# Mutating an antibody Fv against a HEPN domain-containing protein

Target, a HEPN domain-containing protein: MCSGSSALEQFERAKRYLSRVEGLYEGVFSSRGHDKDAYDDDVISFFIHCYHIRDWIIHLNTLGITAKQVDRYIDQHKALRVCADLANGSKHCKLTRSMRTERQPHISGKERRTSTWLTSSGGGEVMKCKYTIVTNTETLDALELTRECVELWEFFIEELKAGASA

Starting Fv, with heavy (HC) and light (LC) chains each numbered sequentially: VH: EVKLVESGGGLVQPGGSLKLSCATSGFTFEDFNMYWVRQNSEKRLEWVAFIRYRSKLKFYADIVKGRFTISRDNAKNTLYLQMSRLKSEDTAMYYCTRRAVGRIIDDDGNYIYEDWGQGTLVTVSA VL: DIQMTQTTSSLSASLGDRVTISCRASQDIINFLNWYQQKPDGTVKLLIFYASNLQSGVPSRFSGSGSGTDYSLTISNLEQEDIATYFCQQSFVVNRTFGGGTKLEIL

Here is the predicted structure of the unmutated complex.
């Protein structure tokens, strides 16, 4: 169910998942234990939703832009290439299109630090997370990558609005 | 009213450094994307660098990556280009430009999209 | 990189003429095409963005057209102040590239 504002809706969804990743780095409080698998899922879900901005821009086609043109923008930005490959690798047993990097990027490092908090109403545990993404050429911090992806999509959307007939 | 004034150009030897400035007035500087564009002795125009409004997002032409750094000081309404390891092919007139974010319409209903400064000359010569 | 080609490097016309300057992109740029005017004193101004939109302060005798890979700038009712070099530029990708320019002279 895509509406005339669906591309902006998908961009906003990606930003909500960015906020979740930011929360993981800042620290999550829990009095009943931490669901580490759910935290990992939030990181991957960011990349999936962020890459889907591509599909929503193309599907709505209210700007006259084609899949080839959106893919060219993605291919010119390493952060978006890594995002696309992470999203596609997480959803399929095999890629449905050529990889945009030379080798499948993956999340290799998961650093978690905990501290205990005691209050008059009970105690709990704060968990701070850090995720490392390995590519064929470098190691990237996941939060920095997610922020860059959001900025790149925001810039692209702004440029489309500025130039295209609204 | 809109002014973009470049400065800091000059003669420099290969391998040297220069820092260009673009002083701006007549608009809310922090709300505009900013670019550097250059014109070489063969009159070819080349985009050099971009910095997004209210952001650290920057883009560079491949031929200057790793040697040039674009930056902005929104409190001083000034754009900068730090140039290092200069080569003879960097010889050019360097222009500062502002670019609208989204669609901006003046009082007469006309689009405000992009404005250029007058340029500052950089010469890289032994 | 996207190559922008202005095959006509120099063009002569008379006052009052209609002049068309052509620009070709090496691939489809879907109207992400700007036109610039550089006066003899070196001053550069944007004329047209997104193939056909006039920048504020640009006379209506300037117009842009085209799509895909082929674009044109048209100057109707040519005036003396239109002596300049005209450049196209693609803004489809981040590495924005310019055509080589077309110098307009008035007979």
């Amino acid at each position: 169910m895509c509406s005339g504002s669906s591309a902006l809706e998908q961009f906003e969804r990606a930003k909500r998942y960015l906020s979740r990743v930011e929360g993981l780095y800042e620290g999550v409080f829990s009095s009943r234990g931490h669901d580490k698998d759910a935290y990992d899922d939030d990181v991957i879900s960011f990349f999936i939703h962020c890459y889907h901005i591509r599909d929503w821009i193309i599907h709505l086609n209210t700007l006259g832009i084609t899949a080839k043109q959106v893919d060219r923008y993605i291919d010119q930005h390493k952060a978006l290439r890594v995002c696309a490959d992470l999203a596609n690798g997480s959803k399929h047993c095999k890629l449905t299109r050529s990889m945009r990097t030379e080798r499948q990027p993956h999340i290799s490092g998961k650093e978690r630090r905990t501290s205990t908090w005691l209050t008059s109403s009970g105690g709990g545990e704060v968990m701070k997370c850090k995720y490392t993404i390995v590519t064929n050429t470098e190691t990237l911090d996941a939060l920095e990558l997610t922020r860059e992806c959001v900025e790149l999509w925001e810039f692209f959307i702004e440029e489309l609005k500025a130039g295209a007939s609204a | 009213e809109v002014k973009l004034v470049e400065s800091g150009g000059g003669l420099v030897q290969p391998g040297g450094s220069l820092k260009l400035s673009c002083a701006t007035s007549g608009f809310t500087f922090e709300d505009f994307n900013m670019y550097w564009v250059r014109q070489n002795s063969e009159k070819r125009l080349e985009w050099v660098a971009f910095i997004r409004y209210r952001s650290k997002l920057k883009f560079y032409a491949d031929i200057v990556k790793g040697r040039f750094t674009i930056s902005r000081d929104n409190a001083k309404n000034t754009l900068y280009l730090q140039m290092s390891r200069l080569k003879s092919e960097d010889t050019a007139m360097y222009y500062c430009t502002r670019r609208a974010v989204g669609r901006i319409i003046d009082d007469d209903g006309n689009y405000i999209y992009e404005d250029w400064g007058q340029g500052t000359l950089v010469t890289v010569s032994a | 990189d996207i190559q922008m080609t202005q095959t006509t490097s120099s063009l002569s016309a008379s006052l009052g003429d209609r002049v068309t300057i052509s620009c070709r992109a090496s691939q489809d740029i879907i109207n992400f095409l700007n036109w610039y005017q550089q006066k003899p004193d070196g001053t550069v101004k944007l004329l047209i963005f997104y193939a056909s939109n006039l920048q504020s302060g640009v006379p209506s005798r300037f117009s842009g057209s085209g799509s895909g890979t082929d674009y044109s700038l048209t100057i109707s009712n040519l005036e003396q102040e239109d002596i300049a070099t005209y450049f196209c530029q693609q803004s489809f990708v981040v590495n924005r590239t310019f055509g080589g320019g077309t110098k307009l002279e008035i007979l």

Every structure and effect on binding described here comes from computation rather than experiment.

## 1. HC L57P/LC D28S/LC I30F

In the starting design, the first reference, HC Leu57 rests against target Glu151. LC Asp28 grazes target Gln69, and LC Ile30 lies on target Ile65 and Gln69. The predicted verdict on this variant is a severely impaired binder.

It cannot be placed on the target with confidence, so its contacts are unknown. Proline may distort CDR-H2, or phenylalanine may be too bulky for CDR-L1, but neither effect is isolated.

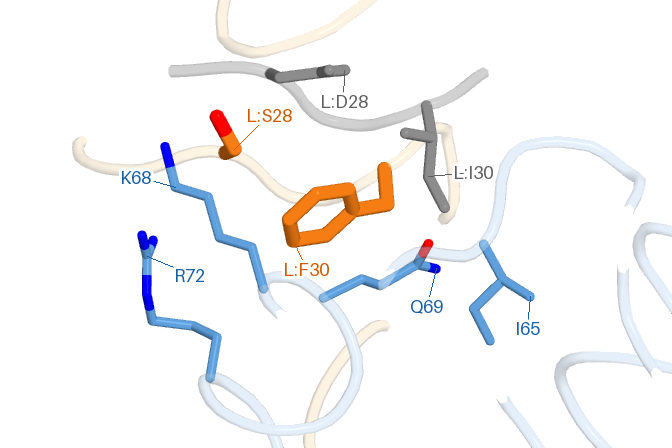
LC I30F and D28S, with old side chains in gray, new ones in orange, and target Ile65, Lys68, Gln69 and Arg72 in blue. Here and below, any dashes link polar atoms that lie close in one sampled model; some don't hold up in repeat predictions, and the text doesn't count them.

## 2. HC R99D/LC F92L/LC R96K

HC Arg99 and LC Arg96 form salt bridges with target Glu159, while LC Phe92 leans on target Gln69 and Arg72. Given these mutations, the model expects greatly diminished binding.

No reliable pose emerges. Aspartate would put a negative charge beside target Glu159, a plausible cause, although the shorter lysine and the lost aromatic ring may also matter.

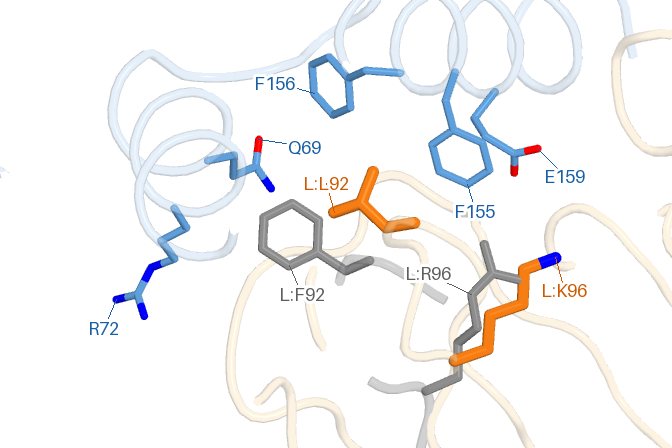
LC F92L and R96K with target Gln69, Arg72, Phe155, Phe156 and Glu159.

## 3. HC I105V

HC Ile105, in CDR-H3, has no lasting contact with the target. Next to the reference, the variant is predicted to bind about equally well, and it is not kept.

Valine makes no steady contact either, which may be why losing a methyl group matters little. Nearby, HC Arg103 lets go of target Ala162 at no apparent cost.

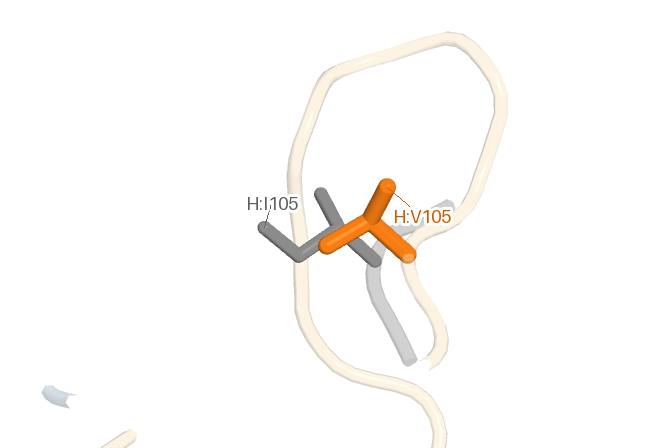
HC I105V, with no target residue near enough to draw.

## 4. HC R54D

This mutation reverses the charge of HC Arg54, a CDR-H2 residue that does not steadily touch the target. Placed in the reference, it seems favorable to predicted binding, and the variant becomes the new reference.

The aspartate also stays off the target, but contacts change elsewhere. HC Leu57 gains target Phe155, HC Phe59 gains target Glu151, and LC Gln27 settles against target Gln76. Meanwhile, HC Tyr53 loses its hydrogen bond to target Glu158, and HC Arg52 and HC Arg103 give up some packing. The effect is presumably indirect, and these exchanges do not clearly explain it.

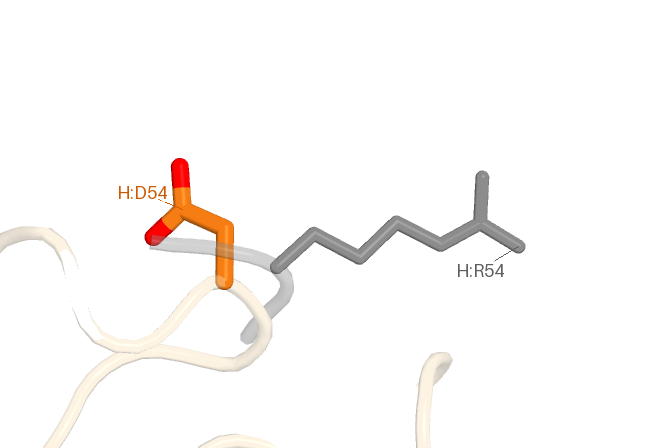
HC R54D, with the old binder laid onto the new pose and no target residue in drawing range.

## 5. LC I30H/S91H/V94F

LC Ile30 contacts target Ile65 and Gln69, LC Ser91 brushes target Glu159, and LC Val94 now sits against target Phe155. Computed binding strength for the variant is far lower than for the reference.

The complex is too uncertain to read contacts from. Each mutation introduces a ring, so crowding is a reasonable guess, and histidine also makes LC position 30 more polar.

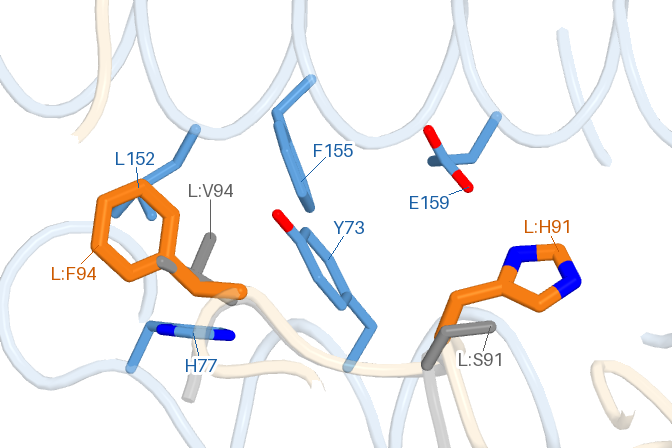
LC V94F and S91H with target Tyr73, His77, Leu152, Phe155 and Glu159.

## 6. HC R103F/LC F32L/LC V94P

HC Arg103 hydrogen-bonds to the backbone of target Ala162 and touches target Ser165. LC Phe32 covers target Glu159 and Leu160, and LC Val94 meets target Phe155. The model's verdict is a badly impaired binder.

No dependable binding mode is found. Leucine offers less surface than the ring it replaces, and proline constrains the CDR-L3 backbone, but the loss cannot be assigned to any one mutation.

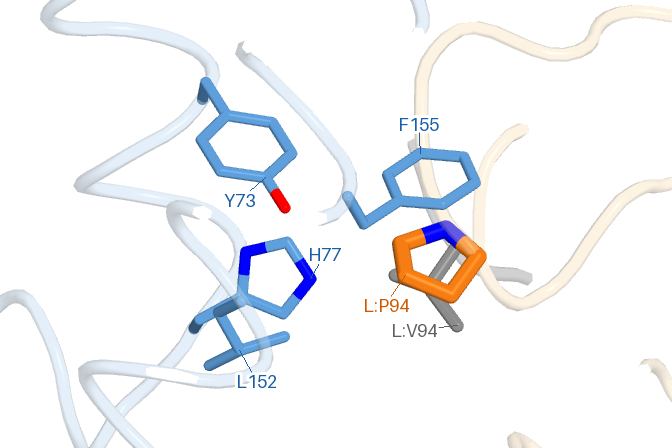
LC V94P with target Tyr73, His77, Leu152 and Phe155.

## 7. LC V94I

This mutation adds one carbon to LC Val94, the CDR-L3 residue lying on target Phe155. Given this change alone, binding is expected to be sharply diminished.

Isoleucine keeps target Phe155 and also reaches target Leu152, and LC Gln27 gains a hydrogen bond to target Gln76. However, LC Asp28 loses its hydrogen bond to target Gln69, and LC Val93 comes off target Tyr73. The site probably has little spare room, so a longer side chain displaces other parts of the light chain.

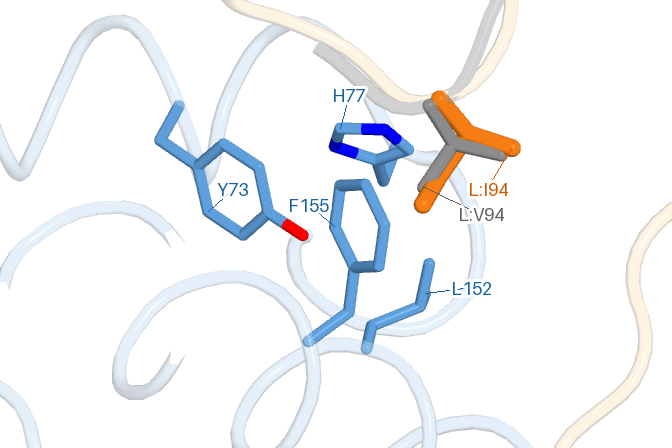
LC V94I with target Tyr73, His77, Leu152 and Phe155.

## 8. HC L57I/LC Q27R/LC V93Y

HC Leu57 touches target Glu151 and Phe155, and LC Gln27 touches target Gln76. LC Val93 nestles among target Tyr73, Gln76 and His77. Next to the reference, the variant is predicted to bind much worse.

Its position on the target is unresolved. Tyrosine may be too large for the space valine occupies, though the added charge and the altered branching could contribute.

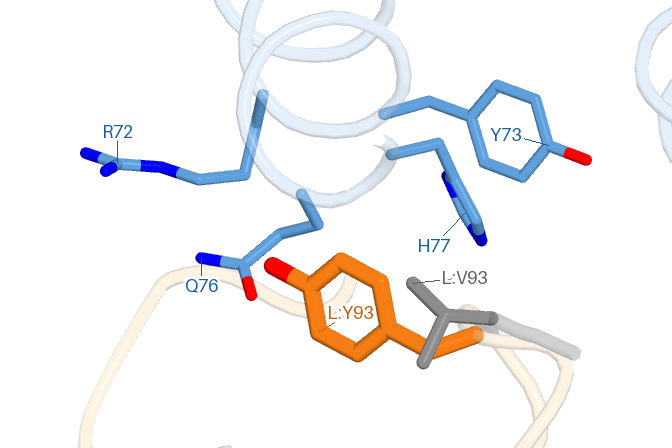
LC V93Y with target Arg72, Tyr73, Gln76 and His77.

## 9. HC F59M/LC Y50T/LC V93T

HC Phe59 spans target Glu151, Leu152 and Phe155. LC Tyr50 lies over target Gly163, and LC Val93 contacts target Tyr73, Gln76 and His77. In the model, this combination seems strongly unfavorable to binding.

The pose shifts. HC Met59 only skims target Glu151, and LC Thr93 hardly reaches target His77 and Phe155, although LC Thr50 stays on target Gly163. The salt bridge between HC Arg52 and target Glu158 is also lost. A flexible methionine and a polar threonine likely make poor substitutes for the ring at HC 59 and the hydrophobic valine at LC 93.

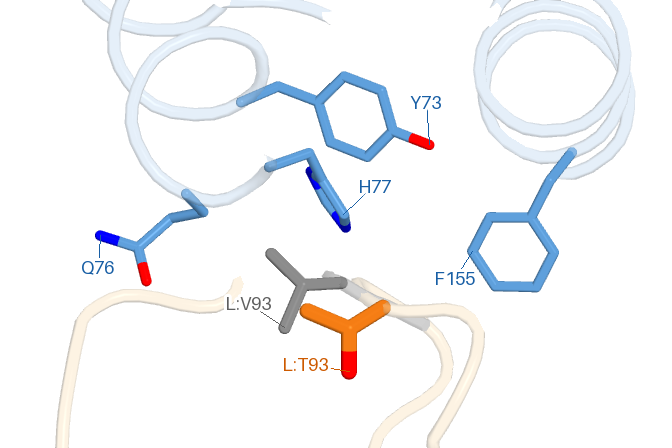
LC V93T with target Tyr73, Gln76, His77 and Phe155.

## 10. HC R103P/HC I104K/LC V93I

HC Arg103 contacts target Ser165 and the backbone of target Ala162, while HC Ile104 has no stable partner on the target. LC Val93 sits against target Tyr73, Gln76 and His77. Predicted binding strength is higher than for the reference, and this variant, which retains HC R54D, takes its place.

HC Pro103 rests on target Ala162 and Ala166, and HC Lys104 makes no steady contact. LC Ile93 keeps target Gln76 and His77 but not Tyr73. LC Tyr50 gains packing against target Ala162 and a hydrogen bond to the backbone of target Gly163. Compact proline may suit the small residues at this helix end better than arginine does, but none of the mutations is tested alone.

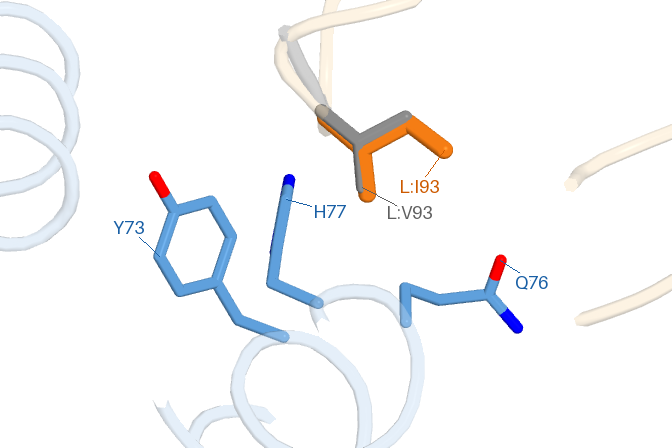
LC V93I with target Tyr73, Gln76 and His77.

## 11. HC A100P/HC V101P/LC V94I

In CDR-H3, HC Ala100 has no persistent target contact and HC Val101 just reaches target Ala162. LC Val94 now touches target His77 and Phe155. The computed verdict is a heavily impaired binder.

HC Pro100 remains off the target, HC Pro101 grazes target Glu158 and Ala162, and HC Tyr111 picks up target Ala166. LC Ile94 adds target Leu152. The crowding suspected in variant 7 may recur, and consecutive prolines could also strain CDR-H3.

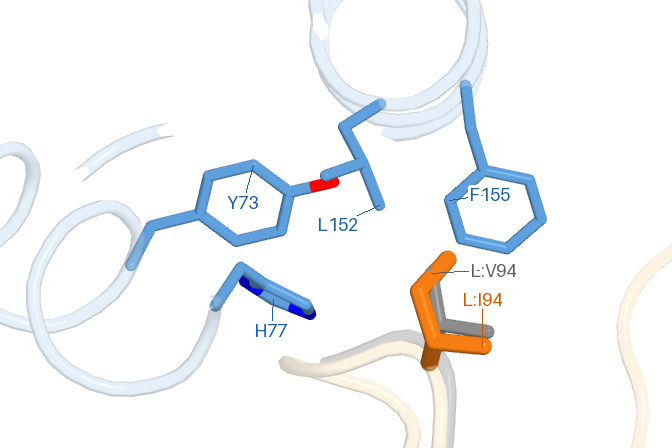
LC V94I beside target Tyr73, His77, Leu152 and Phe155.

## 12. LC V94I

Here the mutation is made alone in the updated reference, where LC Val94 lies against target His77 and Phe155. Given isoleucine, the model expects greatly diminished binding.

LC Ile94 trades target His77 for Leu152. As in variant 7, LC Gln27 gains a hydrogen bond to target Gln76 while LC Asp28 loses its bond to target Gln69. LC Tyr50 also gives up the contacts it gained in variant 10. A similar result in two backgrounds supports the idea of a tight fit around valine.

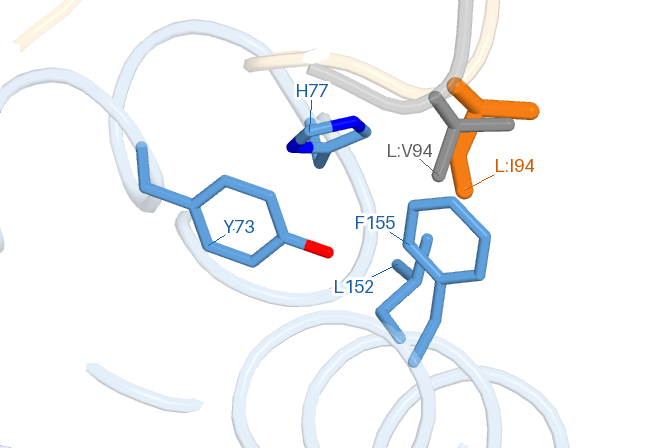
LC V94I and the nearby target residues Tyr73, His77, Leu152 and Phe155.

## 13. HC V101P/LC F49L/LC V94I

HC Val101 lightly touches target Ala162, and the framework residue LC Phe49 brushes target Ala166. LC Val94 contacts target His77 and Phe155. Next to the reference, the modelled variant binds far worse.

HC Pro101 makes only marginal contact, LC Leu49 has no steady partner, and LC Ile94 lies on target Leu152 and Phe155. CDR-H2 loosens: HC Phe50 and HC Leu57 leave target Phe155, and HC Phe59 leaves target Leu152. LC V94I could account for the decline by itself, so the effect of the other mutations is unclear.

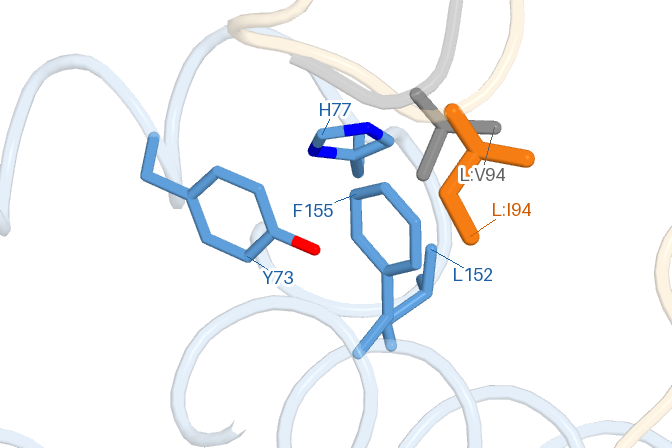
LC V94I shown with target Tyr73, His77, Leu152 and Phe155.

## 14. LC F32L/I93V/V94P

LC Phe32 covers target Glu159 and Leu160, LC Ile93 meets target Gln76 and His77, and LC Val94 meets target His77 and Phe155. Placed in the reference, these mutations seem unfavorable to predicted binding, though less drastically than LC V94I.

LC Leu32 no longer reaches target Leu160, LC Val93 regains target Tyr73, and LC Pro94 sits on target Leu152 and Phe155. CDR-H2 loses the same packing as in variant 13. Like isoleucine, proline at LC 94 may disturb its neighbors by moving toward target Leu152, but its share of the loss is unknown.

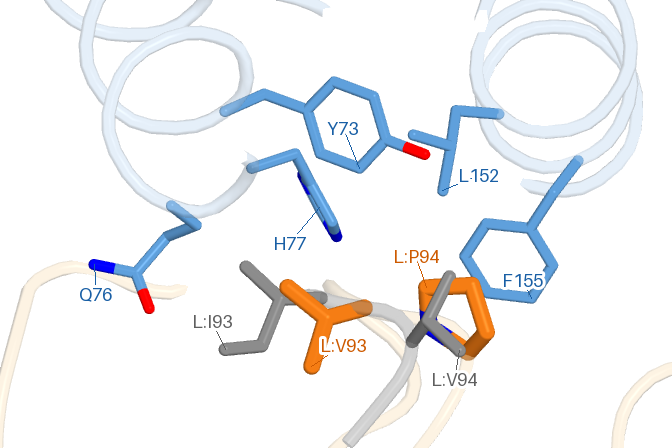
LC I93V and V94P with target Tyr73, Gln76, His77, Leu152 and Phe155.

## 15. HC A100P

HC Ala100, which makes no sustained contact with the target, is now mutated alone. Binding strength for the variant is predicted to be far lower than for the reference.

Proline makes no steady contact either, yet LC Tyr50 loses its packing on target Ala162 and Ala166 and its hydrogen bond to target Gly163. Proline restricts the backbone and removes an amide hydrogen, so it may reshape CDR-H3 and thereby unseat CDR-L2.

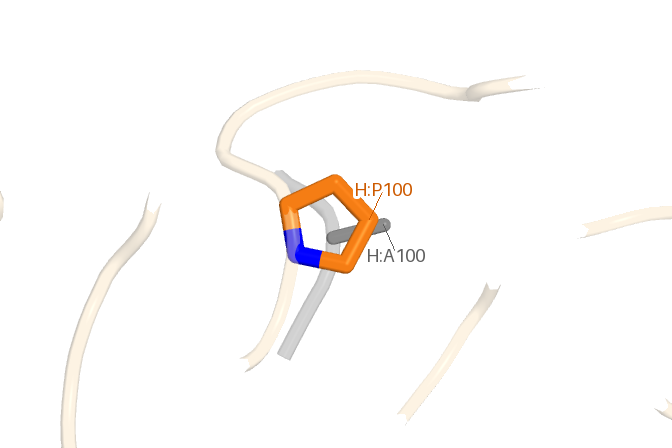
HC A100P, with no target residue close enough to show.

## The best design and what the target favors

The best design is variant 10, which carries HC R54D/R103P/I104K and LC V93I. It is predicted to bind far better than the starting design, with moderate confidence in the modelled interface.

Final sequence: VH: EVKLVESGGGLVQPGGSLKLSCATSGFTFEDFNMYWVRQNSEKRLEWVAFIRYDSKLKFYADIVKGRFTISRDNAKNTLYLQMSRLKSEDTAMYYCTRRAVGPKIDDDGNYIYEDWGQGTLVTVSA VL: DIQMTQTTSSLSASLGDRVTISCRASQDIINFLNWYQQKPDGTVKLLIFYASNLQSGVPSRFSGSGSGTDYSLTISNLEQEDIATYFCQQSFIVNRTFGGGTKLEIL

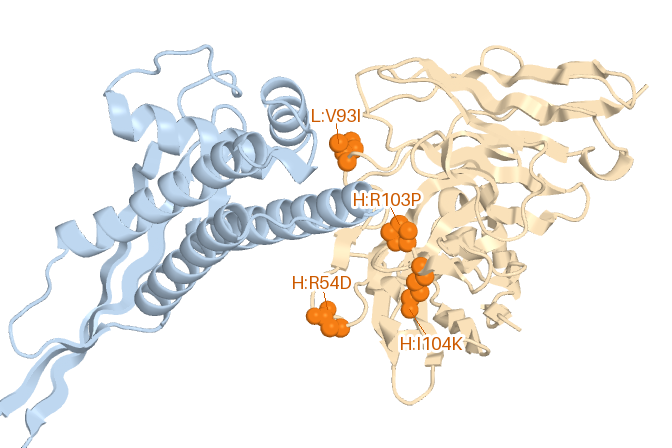
The final complex, with the target in pale blue, the binder in pale orange and side chains that differ from the start as orange spheres.

The predictions favor hydrophobic packing around target Leu152 and Phe155, supplied by HC Phe50, HC Leu57, HC Phe59 and LC Val94. Positive charges complement the adjacent glutamates, with HC Arg52 pairing with target Glu154 and Glu158, and HC Arg99 with target Glu159.

In the favored light chain, aromatic LC Phe32 covers target Glu159 and Leu160, and LC Phe92 covers target Tyr73 and Phe156. Aliphatic LC Ile30 meets target Ile65 and Gln69, while LC Ile93 meets target Gln76 and His77. The small residues near the target's C terminus appear to suit compact HC Pro103 and the ring of LC Tyr50. Most of these preferences rest on contacts and combined mutations, whereas the advantage of aspartate over arginine at HC 54 is seen in isolation.

The predictions argue most clearly against isoleucine at LC 94, despite its added contact, and proline at HC 100, despite its lack of one. More tentatively, they disfavor other replacements for LC Val94, a negative charge facing target Glu159, tyrosine or threonine at LC 93, and the loss of aromatic rings at the interface.